# Side chains at the interface of a minibinder and an Rpp14/Pop5 protein

The starting design was an 82-residue helical minibinder, modelled with three of its helices against an Rpp14/Pop5 family protein from Nitrosocosmicus. Every structure and outcome here reflects how a prediction model saw the interface, and none was measured at the bench.

Target: MTLNKQKFRYISVYFPDYSSFGSEYFFKEFSSKYVELFGSIEFSNSLCRIIKNREPINDLLILKCKLDSVASALVSLYLLNHKSIVVSISGTIRQVKKKSHIFRSNFCESSLSSTKL

Starting binder: DERDFFLRFLLRLLEDPDEIVAMFERAPNPRRLYERVGRTLLERRRGGDPDGDYPFPRVPPDASPEEIAEAFRRQARRLARQ

Structure prediction before any mutation:
């Protein structure tokens, strides 16, 4: 336990077309943008991957990457063609899931409110 | 305001100038990265308003990654204050 050089972050992303396209499509688009901006070597070093959630949250994805690659990942997410929104970033999956559940609760409440007079 | 959520998170990262410098140092074409992010910031913030407040300023062709990062931070902060 003497190696603590690599630190990771978990980025929660709201992808409103998730049910239509899935996480594989999102990651293909994201990785393509990252490579376009920074090159394939930098993308490989970022260790980006989608975290499978056993209990999926509607239209939410969790992207894992190295801490020193978060800025590049955020810019790549920002330049995607679709309406993805970064919801939260945390050093642990537990915290990012907690924040994502809060976002989902507020989103569901807002959707129900918009359908009522 | 959901459209601006990502911008707000990116600007939180701009509080760490070393990370922004490192990002531009890693880019094969830092000037092009600056121009693309700037164009997107303007397009998404104003909804394409042709009378937007100002263009994202160009950087000289010989600007270093550090100079590009500083220009980026200045302009992103200015856009966020609106």
């Amino acid at each position: 336990m003497t190696l603590n050089k690599q630190k990771f972050r978990y980025i929660s992303v709201y992808f409103p077309d998730y049910s239509s396209f899935g996480s594989e499509y999102f990651f293909k688009e994201f990785s393509s943008k990252y490579v376009e901006l920074f090159g394939s070597i930098e993308f490989s070093n970022s260790l980006c991957r989608i975290i499978k959630n056993r209990e999926p949250i509607n239209d939410l994805l969790i992207l894992k990457c190295k801490l020193d690659s978060v800025a590049s990942a955020l810019v790549s997410l920002y330049l995607l063609n679709h309406k993805s929104i970064v919801v939260s970033i945390s050093g642990t999956i537990r915290q990012v899931k907690k924040k994502s559940h809060i976002f989902r609760s507020n989103f569901c409440e807002s959707s129900l409110s918009s359908t009522k007079l | 305001d959901e459209r601006d959520f990502f911008l707000r998170f990116l600007l939180r990262l701009l509080e760490d100038p070393d990370e922004i410098v490192a990002m531009f140092e890693r880019a094969p074409n830092p000037r092009r990265l600056y121009e693309r992010v700037g164009r997107t910031l303007l397009e998404r913030r104003r909804g394409g308003d042709p009378d937007g407040d100002y263009p994202f300023p160009r950087v000289p062709p010989d600007a270093s990654p550090e100079e590009i990062a500083e220009a980026f931070r200045r302009q992103a902060r200015r856009l966020a204050r609106q």

The binder's first helix lay across the target's I85–I89 strand and the neighbouring helix bearing A71, L74 and Y78. Its second helix and the following loop covered target F38 and reached the acidic E42 and D68, while its third ran past target L37, Y78 and L79. All swaps below are in the binder, and the residues they touched are the target's.

## The hydrophobic face

The first step swapped E to Y at position 2, L to I at 10, L to V at 13 and V to A at 37. E2 had rested on target I85 and L13 on A71 and L74; V37 only grazed the target, and L10 made no consistent contact. Predicted binding trailed that of the starting design by a wide margin. No reliable pose emerged, though the shorter side chains may have loosened the packing.

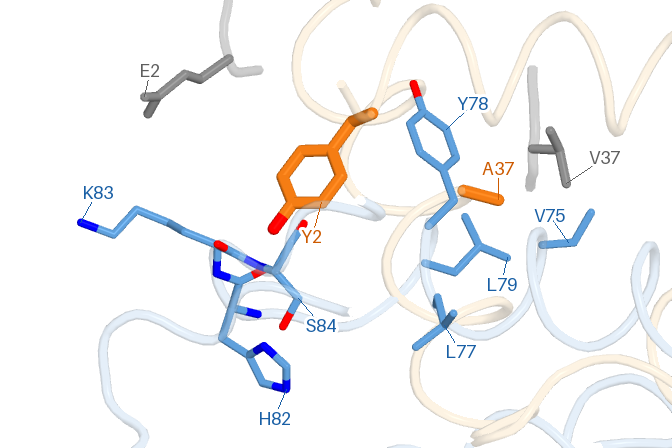
E2Y and V37A overlaid on the earlier pose near target Y78, L79 and K83, with old side chains gray, new ones orange and target residues blue. Each close-up shows one of several predicted models, with close polar atoms joined by dashes; the text goes by what most predictions agree on, which may be fewer bonds.

Next came F to V at position 6, L to R at 7, V to A at 37 and L to Y at 41. F6 had packed against target L74, Y78 and V86, and L41 against Y78; L7 and V37 touched little or nothing. The computed outcome was a steep decline. The binder could not be placed with confidence, perhaps because both sides of its contact with Y78 had changed.

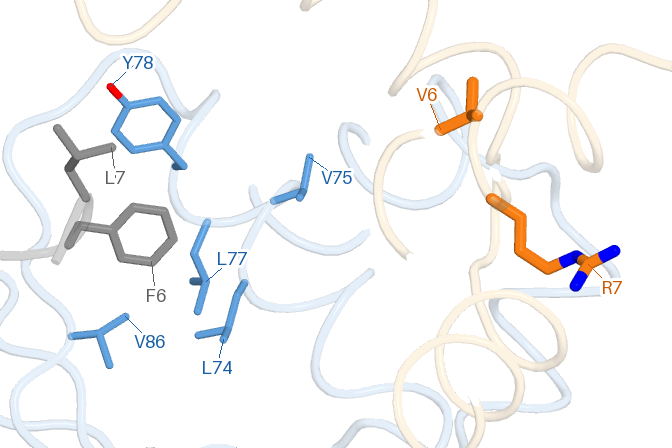
F6V and L7R overlaid on the earlier pose beside target L74, Y78 and V86.

The third step combined L to M at position 7, M to V at 23, A to P at 27 and T to V at 40. Binder M23 had nestled among target F38, A71, S72 and V75, with A27 also on F38, T40 on Y78 and L79, and L7 clear of the target. The running best was predicted to remain much the better binder. The pose became uncertain; valine may have lacked methionine's reach, or proline may have strained the loop.

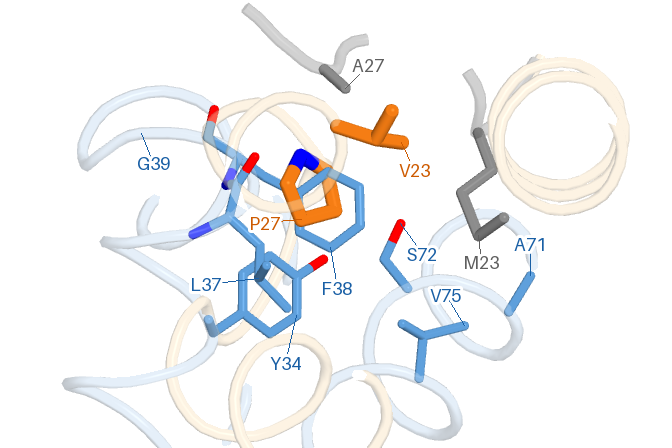
M23V and A27P overlaid on the earlier pose near target F38, A71 and V75.

Step four swapped F to Y at position 9, A to D at 27, P to V at 28 and L to M at 33. F9 had lain on the target strand at V86, S88 and I89, while the other three surrounded F38, with L33 also on L37. The variant was likely far looser than the running best in the model, with no dependable pose. A carboxylate beside the F38 ring was one plausible cost.

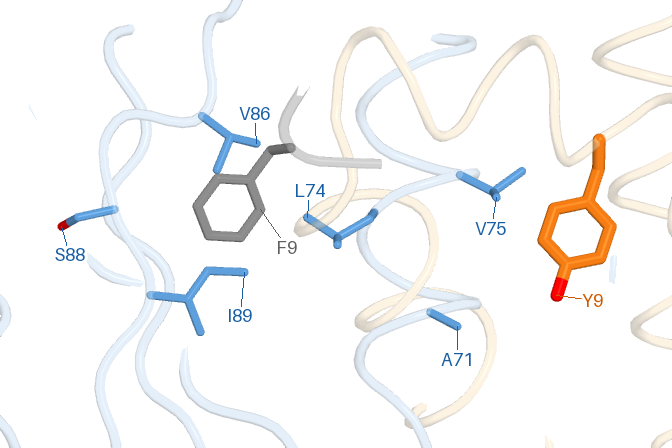
F9Y overlaid on the earlier pose near target V86, S88 and I89.

Step five brought in aromatics: F to W at position 6, L to Y at 13, V to F at 37 and R to F at 44. F6 and L13 had shared target L74, V37 was peripheral, and R44 had hydrogen-bonded to the backbone of Y78 and L80. Predicted binding fell far behind the running best, without a settled pose. Crowding was possible, and phenylalanine could not supply arginine's hydrogen bonds.

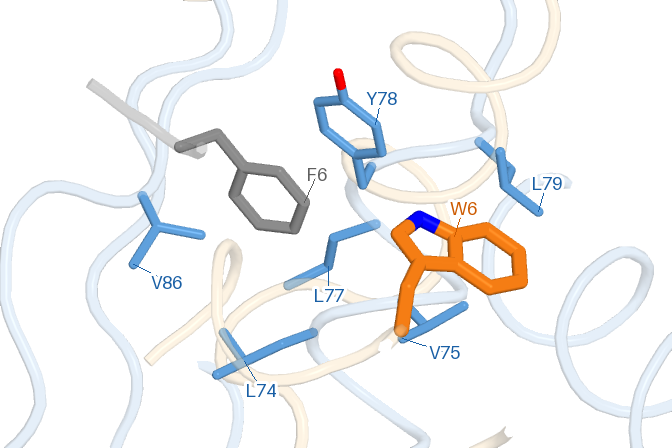
F6W overlaid on the earlier pose beside target L74, Y78 and V86.

## Around target L37 and F38

The sixth step swapped M to E at position 23, A to K at 27, and L to V at both 33 and 41. The first three had all touched target F38, and L41 had touched Y78. Computed binding declined sharply, and no convincing pose was found. Two charges and a shortened leucine probably suited the nonpolar F38 patch poorly.

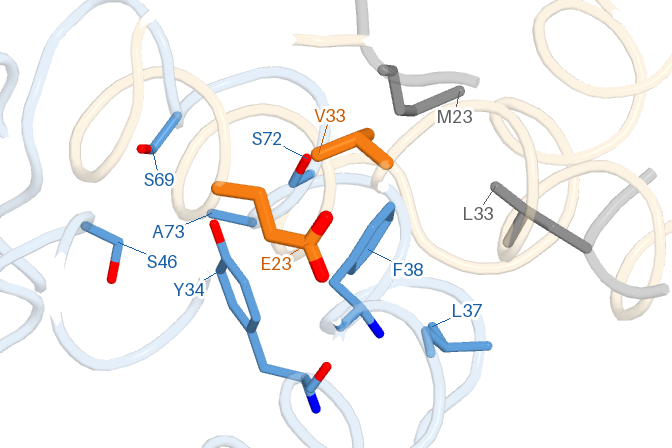
M23E and L33V overlaid on the earlier pose near target L37, F38 and S72.

Step seven swapped E to D at position 2, E to N at 19, P to K at 28 and T to S at 40. E2 had touched target I85, E19 had brushed L67, P28 had sat on F38, and T40 on Y78 and L79. This variant was predicted to outperform the running best, and all four swaps were carried forward.

Binder K28 now packed along target L37, F38 and G39 and made a backbone-to-backbone hydrogen bond with L37. Proline has no amide hydrogen to donate, so replacing it may have let the loop fasten there, although no swap was tested alone. D2 let go of I85, N19 brushed A71, and S40 kept only Y78.

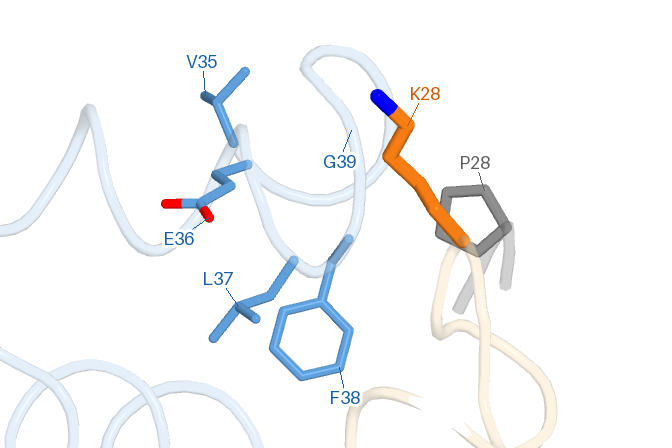
P28K beside target L37, F38 and G39.

On that background, step eight swapped M to Y at position 23, L to Q at 33, S to F at 40 and R to F at 44. M23 and L33 had flanked target F38, while S40 and R44 had met Y78. The prediction was for a much looser binder, with no trustworthy pose. Rigid rings and a polar glutamine may have fitted badly on these surfaces.

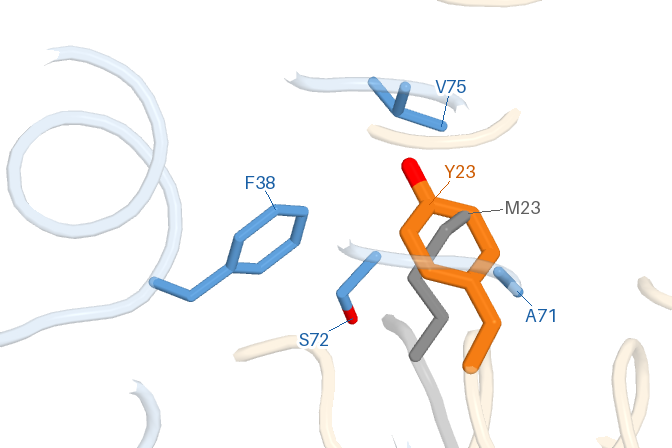
M23Y among target F38, A71, S72 and V75.

## The strand and its neighbouring helices

Step nine swapped F to Y at positions 6 and 9, K to N at 28 and R to K at 44. F6 had touched target L74, V75 and Y78, and F9 had touched L74 and V86 through I89; K28 and R44 had hydrogen-bonded to the backbone at L37 and Y78, respectively. Predicted binding trailed that of the running best. N28 and K44 preserved those bonds, but both tyrosines lost L74, and Y6 also left V75 while gaining S84. Their hydroxyls may have drawn the rings away from the nonpolar helix face.

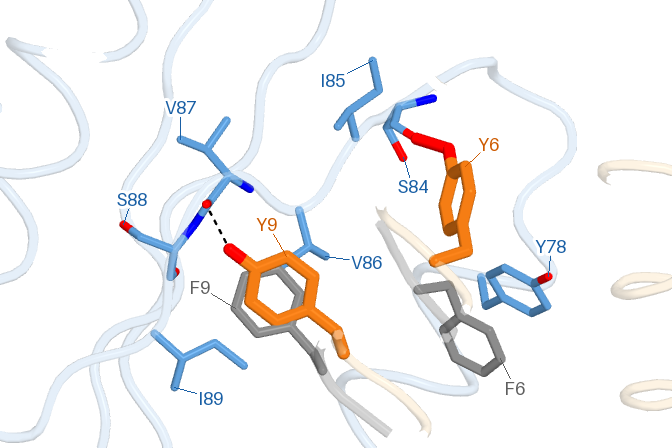
F9Y and F6Y near target Y78, S84 and the V86–I89 strand.

The tenth step swapped L to F at position 13 and R to K at 36. L13 had packed against target V70, A71 and L74, and R36 had formed a salt bridge with E36, close to the like charge of K33. The computed result was a large decline. Yet F13 touched the same residues and K36 kept the salt bridge, so the contacts did not explain it.

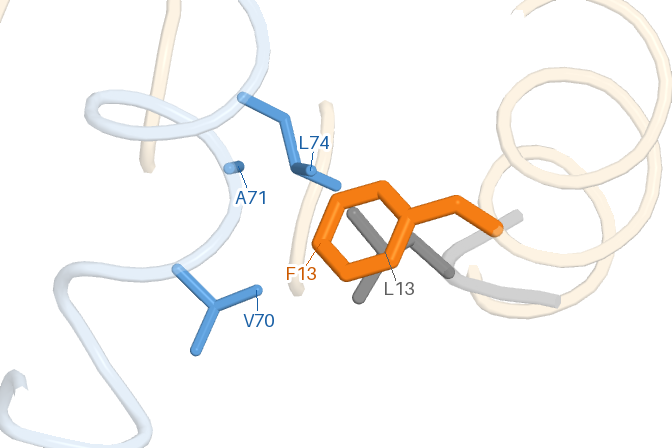
L13F against target V70, A71 and L74.

Step eleven paired F to Y at position 6 with F to Q at 9, changing the two rings that shared target L74. The running best was expected to stay the better binder. Y6 moved toward the strand and hydrogen-bonded to S84, while Q9 only skimmed L74, V86 and I89. The new polar contacts apparently did not repay the lost hydrophobic packing.

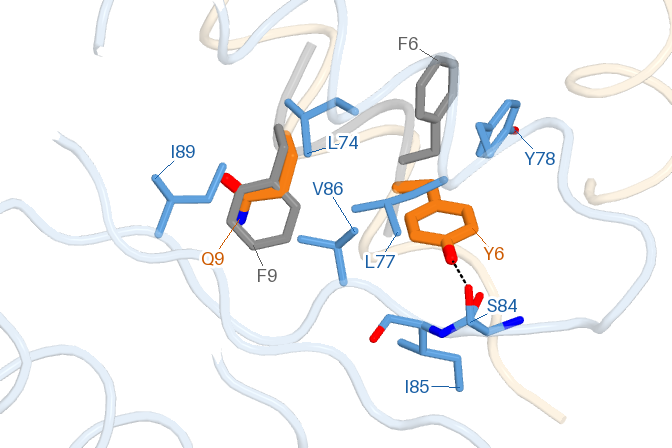
F6Y and F9Q near target L74, Y78, S84 and V86.

## The charged rim and the loop

Step twelve swapped R to K at position 3, F to I at 5, R to Y at 26 and R to E at 36. R3 had no regular partner, F5 had touched target I85 and F103, R26 had formed salt bridges with E42 and D68, and R36 with E36. The variant was modelled as far looser, and its pose was unresolved. Both arginines' salt bridges were forfeited, and the new glutamate may have repelled target E36.

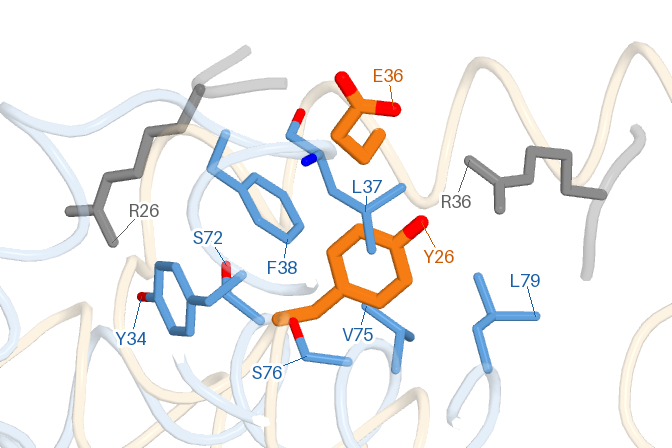
R26Y and R36E overlaid on the earlier pose near target L37, F38 and S72.

Step thirteen swapped K to L at position 28 and L to H at 33, both of which had packed against target L37 and F38. Predicted binding fell well short of the running best, with no reliable placement. Leucine could in principle keep the backbone hydrogen bond, making the polar histidine the likelier, though unproven, cause.

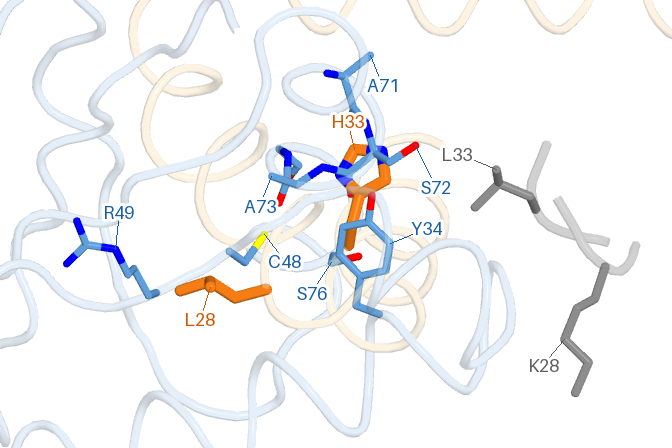
K28L and L33H overlaid on the earlier pose near target Y34, A71 and S72.

Step fourteen swapped R to K at position 3, F to L at 6, R to W at 26 and S to T at 40. F6 and S40 had met target Y78, R26 had paired with E42 and D68, and R3 had no steady partner. Computed binding dropped steeply, leaving no credible pose. Tryptophan's inability to balance the two acids may have contributed.

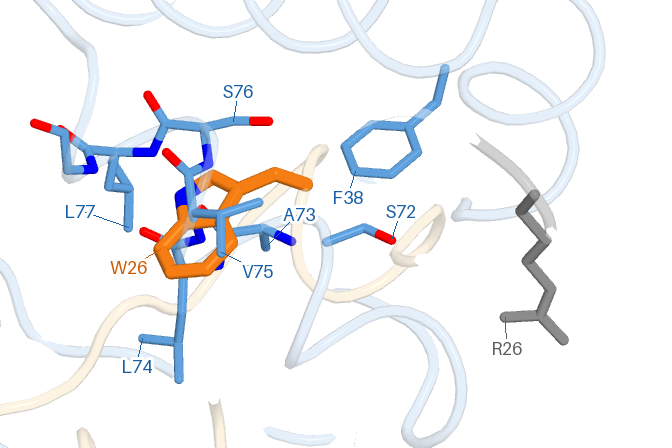
R26W overlaid on the earlier pose near target F38, S72 and V75.

Step fifteen swapped M to L at position 23 and R to L at 26, the residues on target F38 and on the acidic pair, respectively. The running best was predicted to be much the stronger binder, and the variant had no confident placement. Leucine offered the acids no charge, and its branching may have fitted less well than methionine's flexible chain.

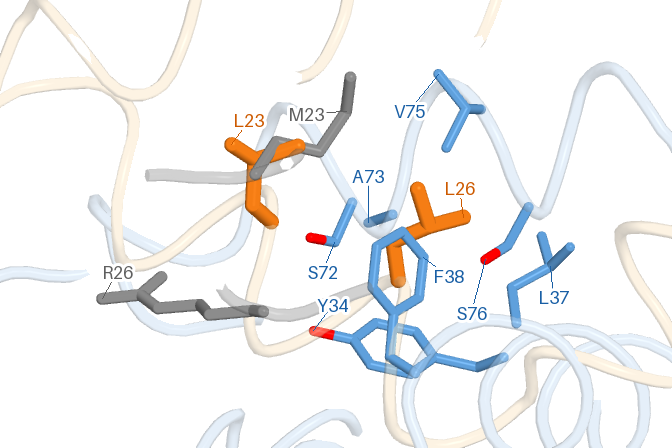
R26L and M23L overlaid on the earlier pose near target F38, S72 and V75.

## The first helix and target Y78

Step sixteen swapped F to R at position 5 and F to A at 6. F5 had rested on target I85 and F103, and F6 on L74, V75 and Y78. The model rated the variant a tighter binder than the running best, and both swaps were carried forward.

Binder R5 hydrogen-bonded to the backbone of target L77, Y78 and S84 and packed against Y78, K83 and I85, while A6 touched only Y78. F9 left V86, V87 and S88 for V75 and Y78, and D2 gained a salt bridge with K83. Arginine suits the exposed carbonyls at the end of a helix, and alanine may have made room for it and F9, though the two swaps were not separated.

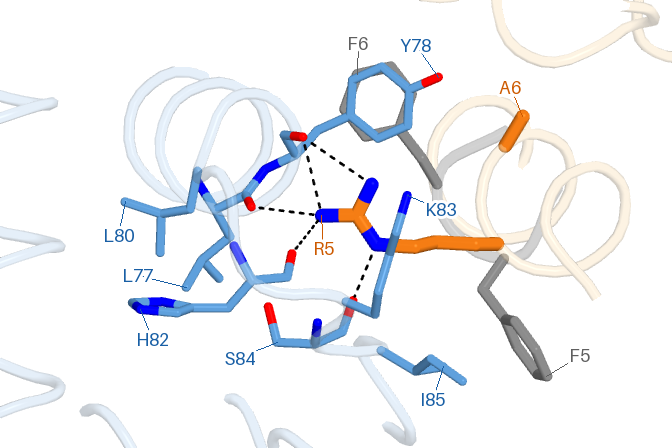
F5R and F6A near target L77, Y78, K83 and S84, with the old binder overlaid on the new pose.

Step seventeen swapped R to F at position 5, N to Q at 19, M to A at 23 and Q to K at 75. R5 had the backbone bonds just described, N19 by now hydrogen-bonded to the backbone of target L67 and A71, M23 sat on F38, and binder Q75 made no lasting contact. Predicted binding trailed the running best badly, with no secure pose. Losing R5's bonds and most of the M23 side chain could both have mattered.

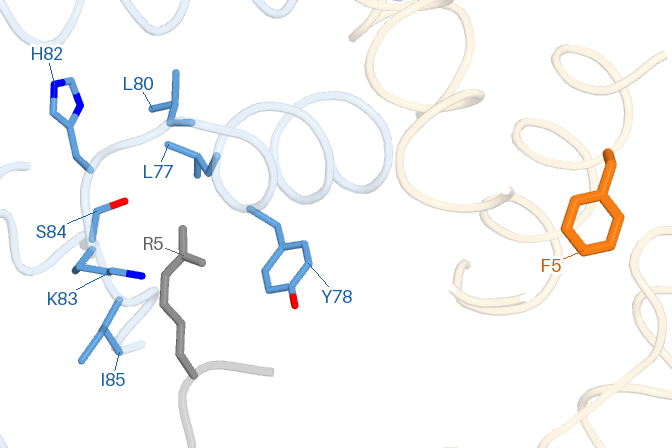
R5F overlaid on the earlier pose near target L77, Y78 and S84.

## What the target wants

The best design overall came from step sixteen and carried D2, R5, A6, N19, K28 and S40. It had a confidently modelled interface and was predicted to bind far better than the start.

Final binder: DDRDRALRFLLRLLEDPDNIVAMFERAKNPRRLYERVGRSLLERRRGGDPDGDYPFPRVPPDASPEEIAEAFRRQARRLARQ

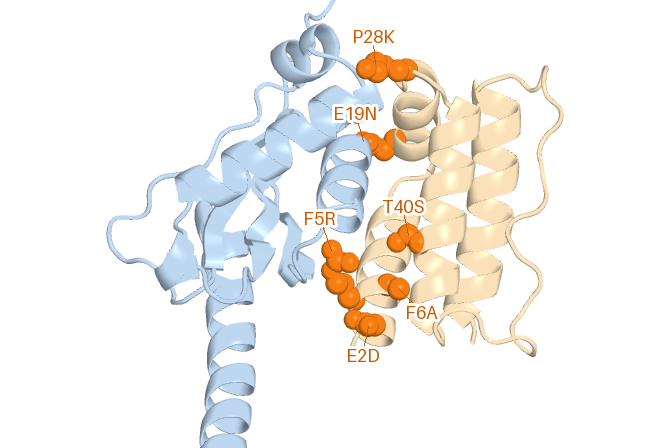
The final complex, with the target pale blue, the binder pale orange and side chains that differ from the start as orange spheres.

The predictions favored a nonpolar centre: binder F9 on target L74, V75 and Y78, L13 on A71 and L74, M23 and L33 around F38, a small A27 beside them, and L41 on Y78. Around it they favored polar side chains that reached the target's backbone, namely R5 (paired with a small A6), R12 at target V87 and N19, along with a loop at K28 able to bond to L37. Charges were best matched, with binder R26 against target E42 and D68, R36 against E36, and D2 against K83.

The predictions argued against polar groups in the centre, an uncharged residue at 26, and resizing L13, M23 or L33, even conservatively. Every variant that altered one of those four positions was predicted to bind far worse, but the swaps always came in groups, so these preferences remain inferences.